# Substitutions in a nanobody at the surface of a bacterial globin

A proline, in the loop just beyond a helix, lay at the centre of the site considered here. The target was a bacterial globin domain-containing protein, and the binder was a 115-residue nanobody.

Target sequence: MSTGGEAVDRETMAAARASCDRCCAVPRFFEDFYNNFFARCPQARAMFARTDFERQHKLLRHAFGLLLNFPKQPAWEPTILARVAERHSRRDLGVDPSLYAPFIDALIETVRHCDPEFTPAVEDAWRKTVRKGVEYMQAKY

Starting nanobody: QVQLVESGGALVQPGGSLRLSCAASGFTVRDYTMRWYRQAPGKEREWVAGMAPGSGSTSYEDSVKGRFTISRDDARNTVYLQMNSLKPEDTAVYYCNVYTKREYWGQGTQVTVSS

This is the structural model for those sequences.
Amino acid sequence: MSTGGEAVDRETMAAARASCDRCCAVPRFFEDFYNNFFARCPQARAMFARTDFERQHKLLRHAFGLLLNFPKQPAWEPTILARVAERHSRRDLGVDPSLYAPFIDALIETVRHCDPEFTPAVEDAWRKTVRKGVEYMQAKY
Amino acid sequence: QVQLVESGGALVQPGGSLRLSCAASGFTVRDYTMRWYRQAPGKEREWVAGMAPGSGSTSYEDSVKGRFTISRDDARNTVYLQMNSLKPEDTAVYYCNVYTKREYWGQGTQVTVSS
């Protein structure tokens, strides 16, 4: 189910990818993301009680890559995001879909915190680029 | 309490040089991403340069690349913007910026490049 609607334009995707690369190079980026996310959603903290955060940071970097590349995936191609979506669905981990909005808000706050090139245009690029993947994750609950 | 105080703005002739300073208090500049923005009359504030924490990489807006240099003095808790080969289009109020738990701006320092 790749939509035939308006695609995220290439400049927008490139800007978000570049911002992600800059942010991932900032040593505190992933730690700050989880701090911002847990501040917005204290109830999510219990889900990470036994988490090895060094490993979790690597998984999060990969997950951001999946979200940023999702809009350019052909509709007929299997997507790695499908495995992540199934993992988060009611059939597995049961991650409440209402957590995705604060997850994205925490991500944007952390990008604003860390990206040396942050502008409102950078924020817009992130939101547009990750929206389709987030909607896909929510639909697969 | 976080404060940022810019200084060093002046009137200079085209081709001249100027060094801006951003004295910071209430946080350690080495630990945060520091940025310079500028706002010309009648225009929106635009990003100019940034520096990531630590041994951090620097980034520059295309029109200033090669002419401007952002740097940091950790002992003085101060960030600098060295501006060389100044052009009239560099005329603006320059602002220092940081986001710690919230966004902070200095009051700005006026740079005017005119013959």

All structures and changes in binding were computed, and none was measured. Residues are numbered sequentially along each chain, not by an antibody scheme.

The proline, target Pro116, was surrounded by binder Thr33, Arg35 and Trp47. These residues and binder Tyr37 also hydrogen-bonded to the target backbone between Arg112 and Phe118. Binder Tyr32 and Tyr99 met target His113, while binder Pro53 and Ser59 met target Val26 and Glu117, respectively. Each mutant was made from, and compared with, the best design up to that point, termed the parent sequence.

## p.Thr33Met

As a variant of the parent sequence, p.Thr33Met was predicted to be a far weaker binder. In CDR1, Thr33 had hydrogen-bonded to the backbone of target Cys114 and packed against Cys114 and Pro116. The mutant could not be placed reliably on the target. Methionine is longer and has no hydroxyl, so it probably suited neither the space nor the bond.

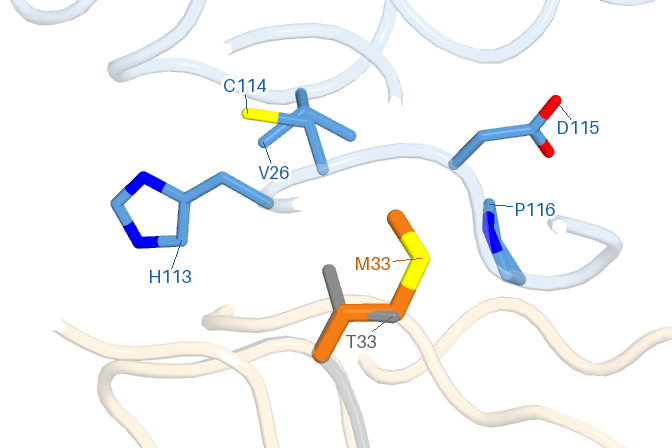
The p.Thr33Met mutant is laid onto the parent pose near target Cys114 and Pro116, with the old side chain gray, the new one orange and target residues blue. Throughout, dashed lines are the polar contacts of just the one model drawn; the text counts only contacts that most of the models share.

## p.Pro53Lys

Relative to the parent sequence, p.Pro53Lys was expected to bind far better. Lysine kept the packing of this CDR2 position against target Val26, and added a salt bridge to target Asp32 and a hydrogen bond to target His113. Its long, positively tipped chain apparently reached polar partners that proline could not. Although binder Ser59 lost its packing against target Glu117, the mutant became the parent sequence.

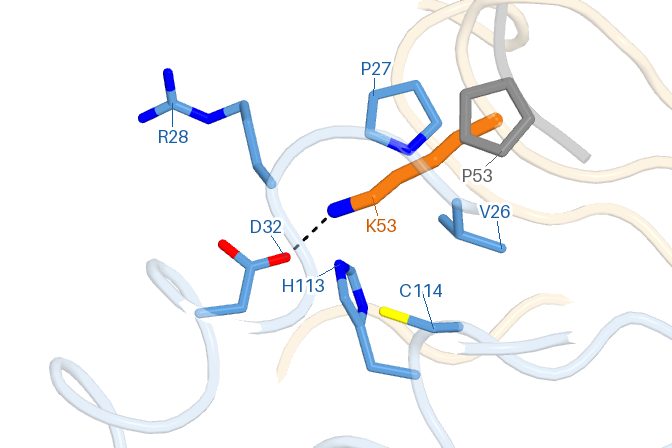
The p.Pro53Lys substitution is shown with target Val26, Asp32 and His113.

## p.Ala52Arg

Versus the parent sequence, the p.Ala52Arg mutant was much the weaker binder in the prediction. Ala52, in CDR2, had only grazed target Val26 and Pro116. With arginine, no dependable binding mode emerged, which suggested too little room for a long, charged side chain.

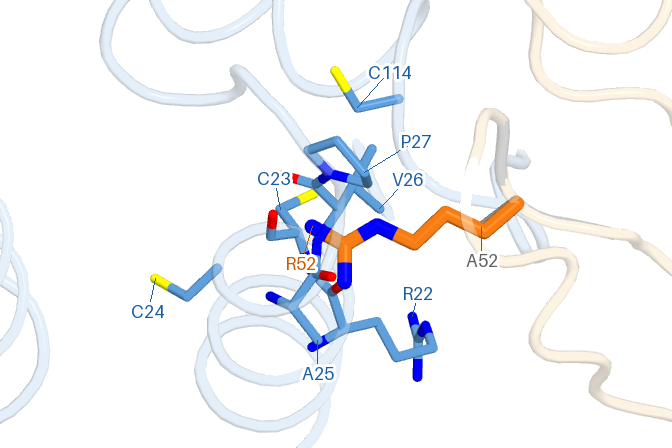
The p.Ala52Arg mutant is overlaid on the parent pose near target Arg22, Val26 and Cys114.

## p.Gly50Thr

Predicted affinity was severely compromised by p.Gly50Thr. Gly50, at the start of CDR2, had made only slight contact with target Pro116, and the mutant's position on the target was uncertain. A branched side chain may have crowded the proline where glycine had left space.

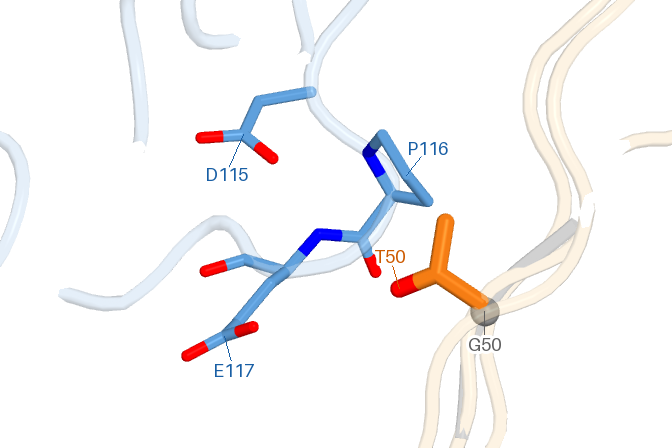
The p.Gly50Thr mutant is superimposed on the parent pose beside target Asp115, Pro116 and Glu117.

## p.Tyr32Thr

The p.Tyr32Thr mutant was modelled as about as effective a binder as the parent sequence. The CDR1 tyrosine had packed against target His113, which threonine only brushed, while binder Arg35 gained packing against target Phe118. Either the ring contributed little or the new contact offset its loss. The substitution was not carried forward.

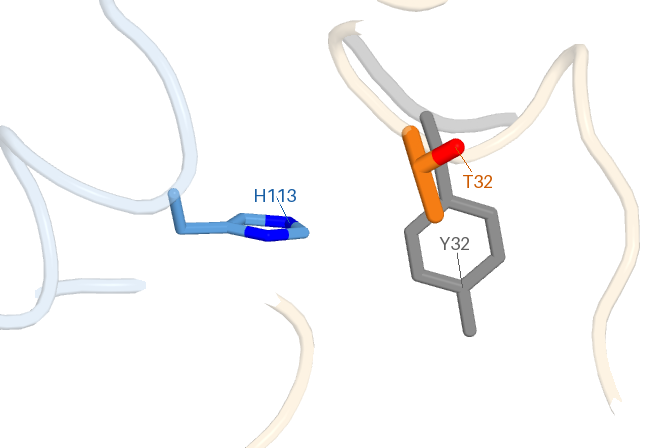
The p.Tyr32Thr substitution is shown next to target His113.

## p.Ala52Pro

Relative to the parent sequence, p.Ala52Pro was predicted to bind far worse. Alanine's light contact with target Val26 and Pro116 gave way to an unresolved arrangement. Proline is compact, but it restricts the backbone and lacks an amide hydrogen, so it may have distorted CDR2.

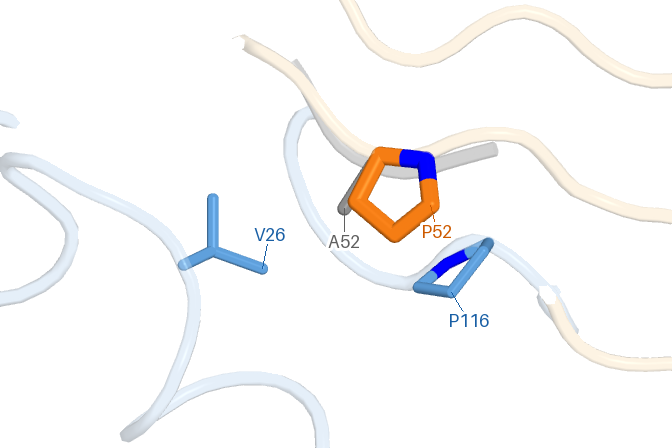
The p.Ala52Pro mutant is laid onto the parent pose with target Val26 and Pro116.

## p.Lys53Gly

Versus the parent sequence, p.Lys53Gly was computed to be the weaker binder by a wide margin. Glycine removed the side chain that had engaged target Val26, Asp32 and His113, and no credible complex was obtained. Unlike the original proline, it also offered neither packing surface nor rigidity, which may have compounded the loss.

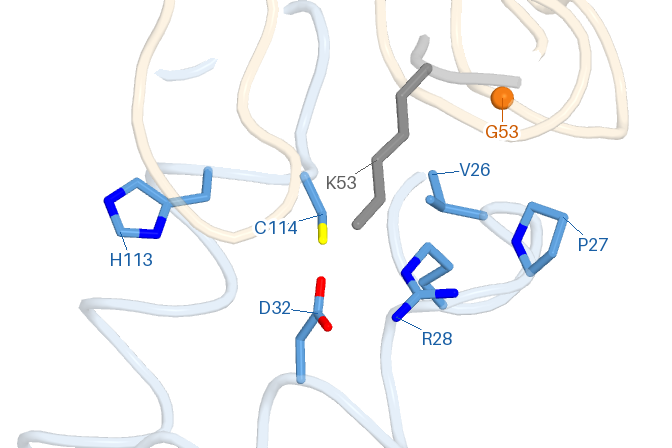
The p.Lys53Gly substitution is shown among target Val26, Asp32 and His113.

## p.Gly50Asp

Expected affinity was greatly compromised by p.Gly50Asp. Where glycine had skimmed target Pro116, aspartate left the docking in doubt. Its charge may have been unwelcome near target Asp115 and Glu117, but the similar result with neutral threonine pointed to bulk as the simpler explanation.

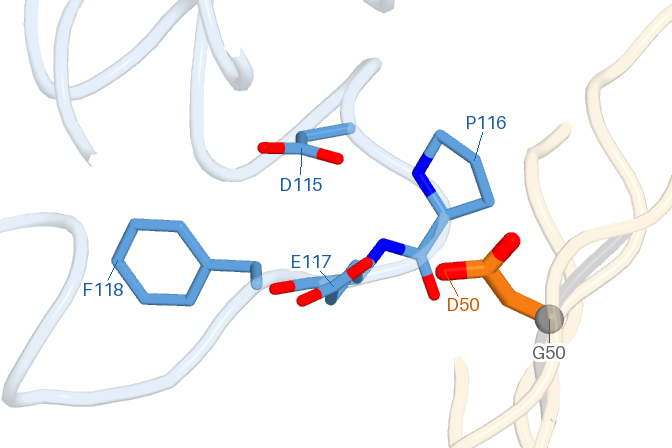
The p.Gly50Asp mutant is overlaid on the parent pose along target Asp115 to Phe118.

## p.Tyr99Trp

As a variant of the parent sequence, p.Tyr99Trp was a much weaker binder by computation. In CDR3, Tyr99 had packed against the helical target residues Glu109, Arg112 and His113, and its own backbone had hydrogen-bonded to His113. Tryptophan gave no trustworthy pose. Although aromatic, its broader ring system probably fitted this face of the helix poorly.

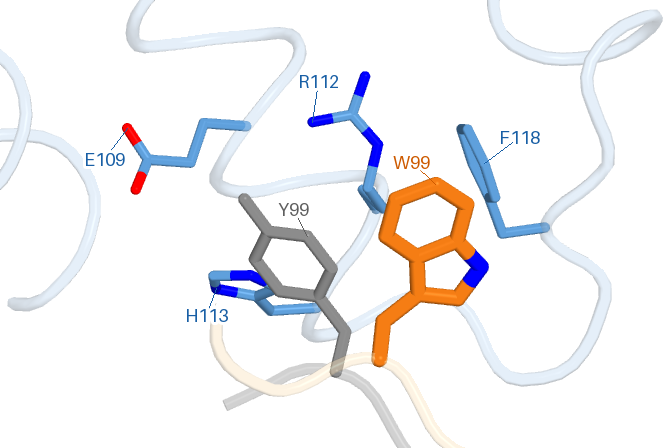
The p.Tyr99Trp substitution is shown with target Glu109, Arg112, His113 and Phe118.

## p.Gly50Val

The p.Gly50Val mutant was expected to bind much worse than the parent sequence. Glycine's marginal contact with target Pro116 was exchanged for an ill-defined complex. Valine resembles threonine in shape but is nonpolar, so polarity alone was unlikely to explain the intolerance here.

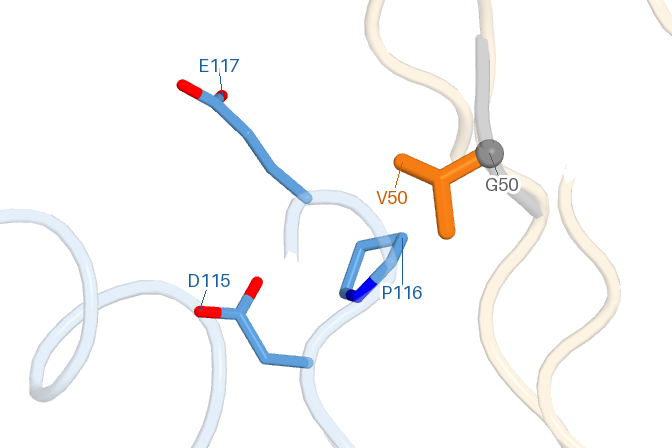
The p.Gly50Val mutant is superimposed on the parent pose near target Asp115, Pro116 and Glu117.

## p.Gly50Ser

Versus the parent sequence, the p.Gly50Ser mutant was by far the weaker predicted binder. Even this small side chain left the nanobody without a reliable placement. The faint contact of Gly50 with target Pro116 thus understated its importance, which plausibly lay in the space or backbone freedom it provided.

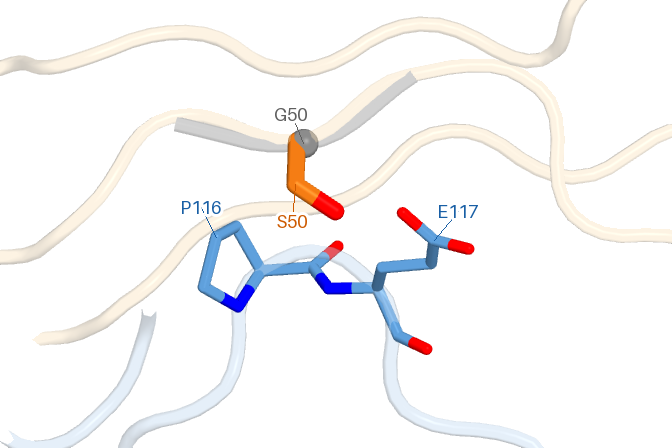
The p.Gly50Ser mutant is laid onto the parent pose beside target Pro116 and Glu117.

## p.Thr33Gln

Modelled affinity was sharply compromised by p.Thr33Gln. No convincing arrangement replaced threonine's hydrogen bond to target Cys114 and its packing against Cys114 and Pro116. Glutamine can form hydrogen bonds, yet it fared like methionine, suggesting that a short side chain mattered here.

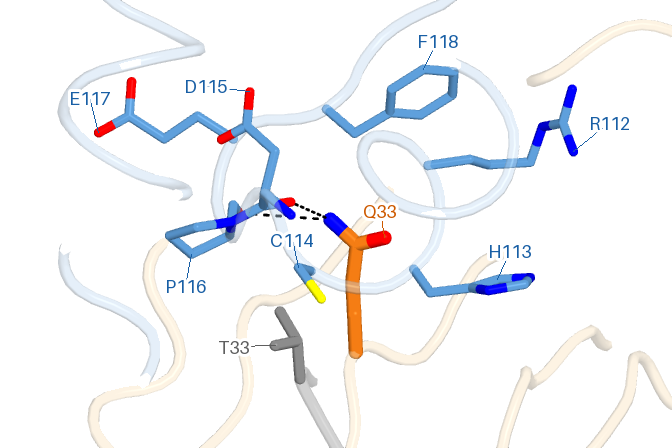
The p.Thr33Gln substitution is shown against the target segment from Arg112 to Phe118.

## p.Tyr99Arg

As a variant of the parent sequence, p.Tyr99Arg was predicted to be a far weaker binder. Tyrosine had lain against target Glu109, Arg112 and His113, whereas the mutant's binding mode was unclear. Arginine could in principle pair with Glu109, but would also approach the like charge of Arg112. Together with the tryptophan result, this implied a preference for tyrosine's particular shape.

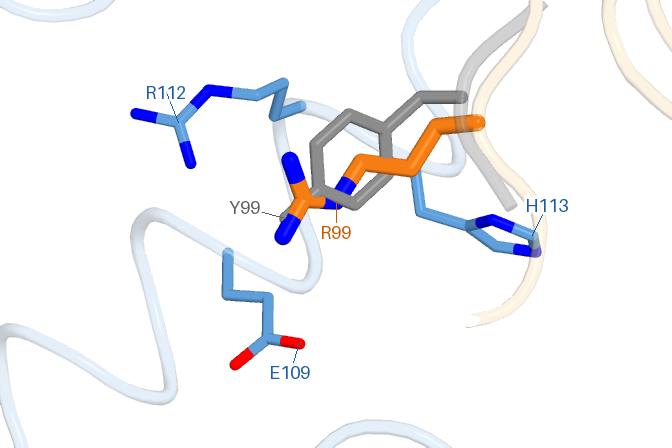
The p.Tyr99Arg substitution is shown with target Glu109, Arg112 and His113.

## p.Ser59Tyr

Relative to the parent sequence, p.Ser59Tyr was expected to bind better. By this stage Ser59, in CDR2, made only glancing contact with target Arg22, Pro116 and Glu117. Tyrosine packed against Arg22 and Pro116. Aromatic rings sit well on both proline and arginine, and this one probably filled space that serine had left open. The mutant, which retained Lys53, became the parent sequence.

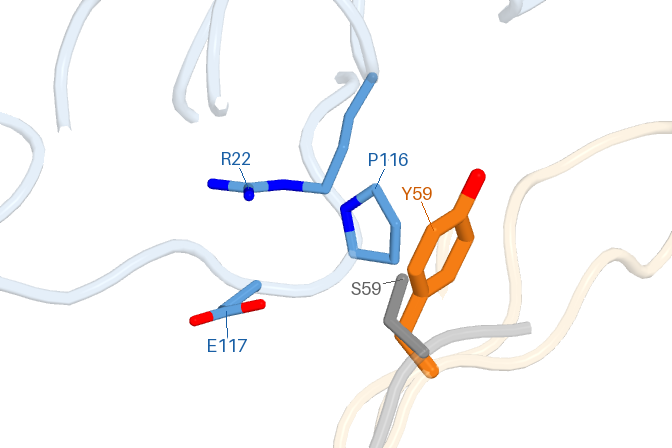
The p.Ser59Tyr substitution is shown with target Arg22, Pro116 and Glu117.

## p.Gly54Tyr

Versus the parent sequence, the p.Gly54Tyr mutant was the stronger binder in the model. Gly54, in CDR2, had made no consistent target contact, whereas tyrosine packed against the target loop residues Pro27 and Arg28. Binder Ser55 also came to rest on Pro27, while binder Trp47 lost its packing against target Thr119. The added surface apparently outweighed that loss, and the mutant became the parent sequence.

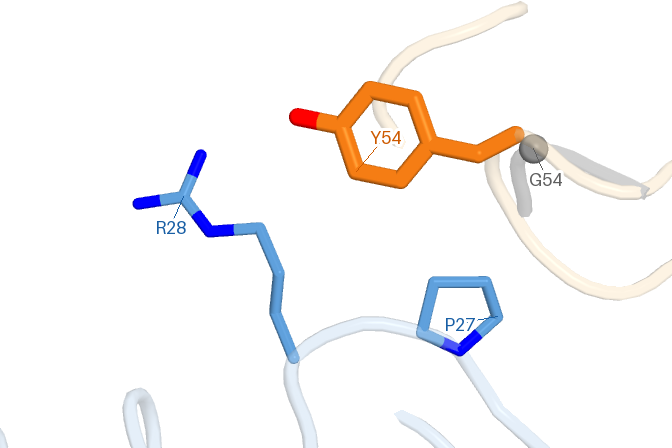
The p.Gly54Tyr substitution is shown beside target Pro27 and Arg28.

## p.Gly50Arg

Predicted affinity was heavily compromised by p.Gly50Arg. Glycine had just reached target Pro116, and the mutant could not be positioned with assurance. A charge complementary to nearby target Asp115 and Glu117 brought no rescue, consistent with a lack of room for any side chain tested.

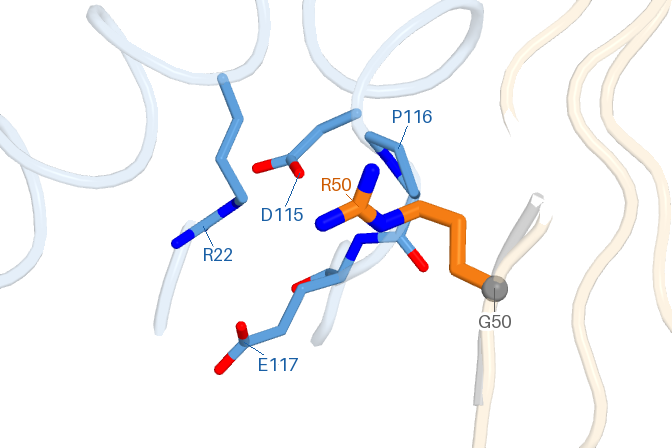
The p.Gly50Arg mutant is overlaid on the parent pose near target Arg22, Asp115, Pro116 and Glu117.

## p.Lys53Gly with Tyr54 and Tyr59

As a variant of the newer parent sequence, p.Lys53Gly was computed to be a far weaker binder. Without lysine's contacts to target Val26, Asp32 and His113, the complex was again poorly defined. The added tyrosines evidently could not stand in for them.

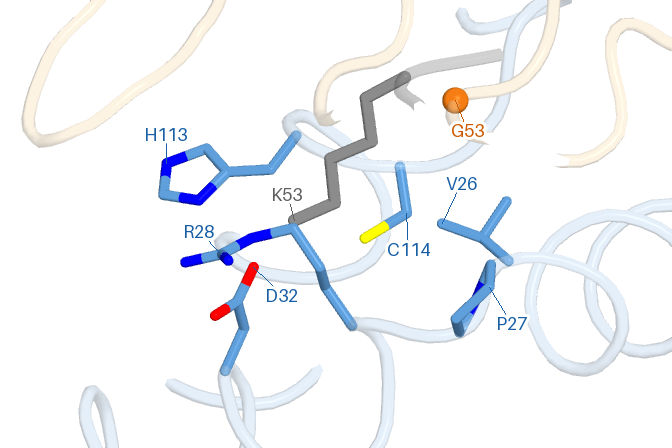
The p.Lys53Gly substitution is shown with target Val26, Pro27, Arg28, Asp32 and His113.

## p.Ala52Asp

Relative to the parent sequence, p.Ala52Asp was predicted to bind much worse. Alanine had sat lightly against target Val26 and Pro116, and aspartate yielded no secure pose. A carboxylate is poorly suited to such nonpolar neighbours. With arginine and proline also disfavored, the position seemed to need a small residue with an ordinary backbone.

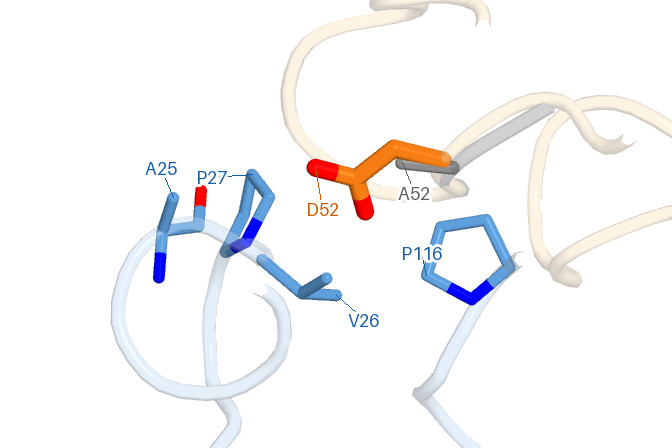
The p.Ala52Asp mutant is superimposed on the parent pose near target Ala25, Val26, Pro27 and Pro116.

## The resulting design and what the site favored

The best design combined p.Pro53Lys, p.Gly54Tyr and p.Ser59Tyr. It was predicted to bind far better than the starting nanobody, and its interface was modelled with confidence.

Final nanobody: QVQLVESGGALVQPGGSLRLSCAASGFTVRDYTMRWYRQAPGKEREWVAGMAKYSGSTYYEDSVKGRFTISRDDARNTVYLQMNSLKPEDTAVYYCNVYTKREYWGQGTQVTVSS

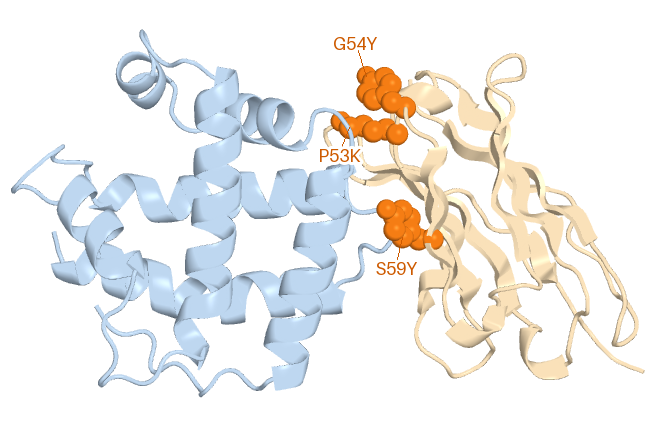
The whole final complex is shown with the target pale blue, the binder pale orange and the side chains that differ from the start as orange spheres.

The predictions favored a close fit around target Pro116. Binder Thr33, Arg35, Tyr37 and Trp47 hydrogen-bonded to the target backbone there, although only Thr33 was varied. They favored short, polar threonine at binder position 33 and tyrosine at 99, against the helix bearing target His113. The ring at binder position 32 appeared dispensable.

The predicted gains all came from CDR2. They favored lysine at position 53, reaching past target Val26 to Asp32 and His113, and tyrosines at 54 and 59, each meeting a target proline and arginine.

The changes to avoid, by these predictions, were adding a side chain at binder Gly50, introducing charge, bulk or proline at Ala52, lengthening Thr33, exchanging Tyr99 for tryptophan or arginine, and removing the Lys53 side chain. Slight contact did not imply spare room: larger residues were favored at binder positions 54 and 59, but the smallest were preferred at 50 and 52.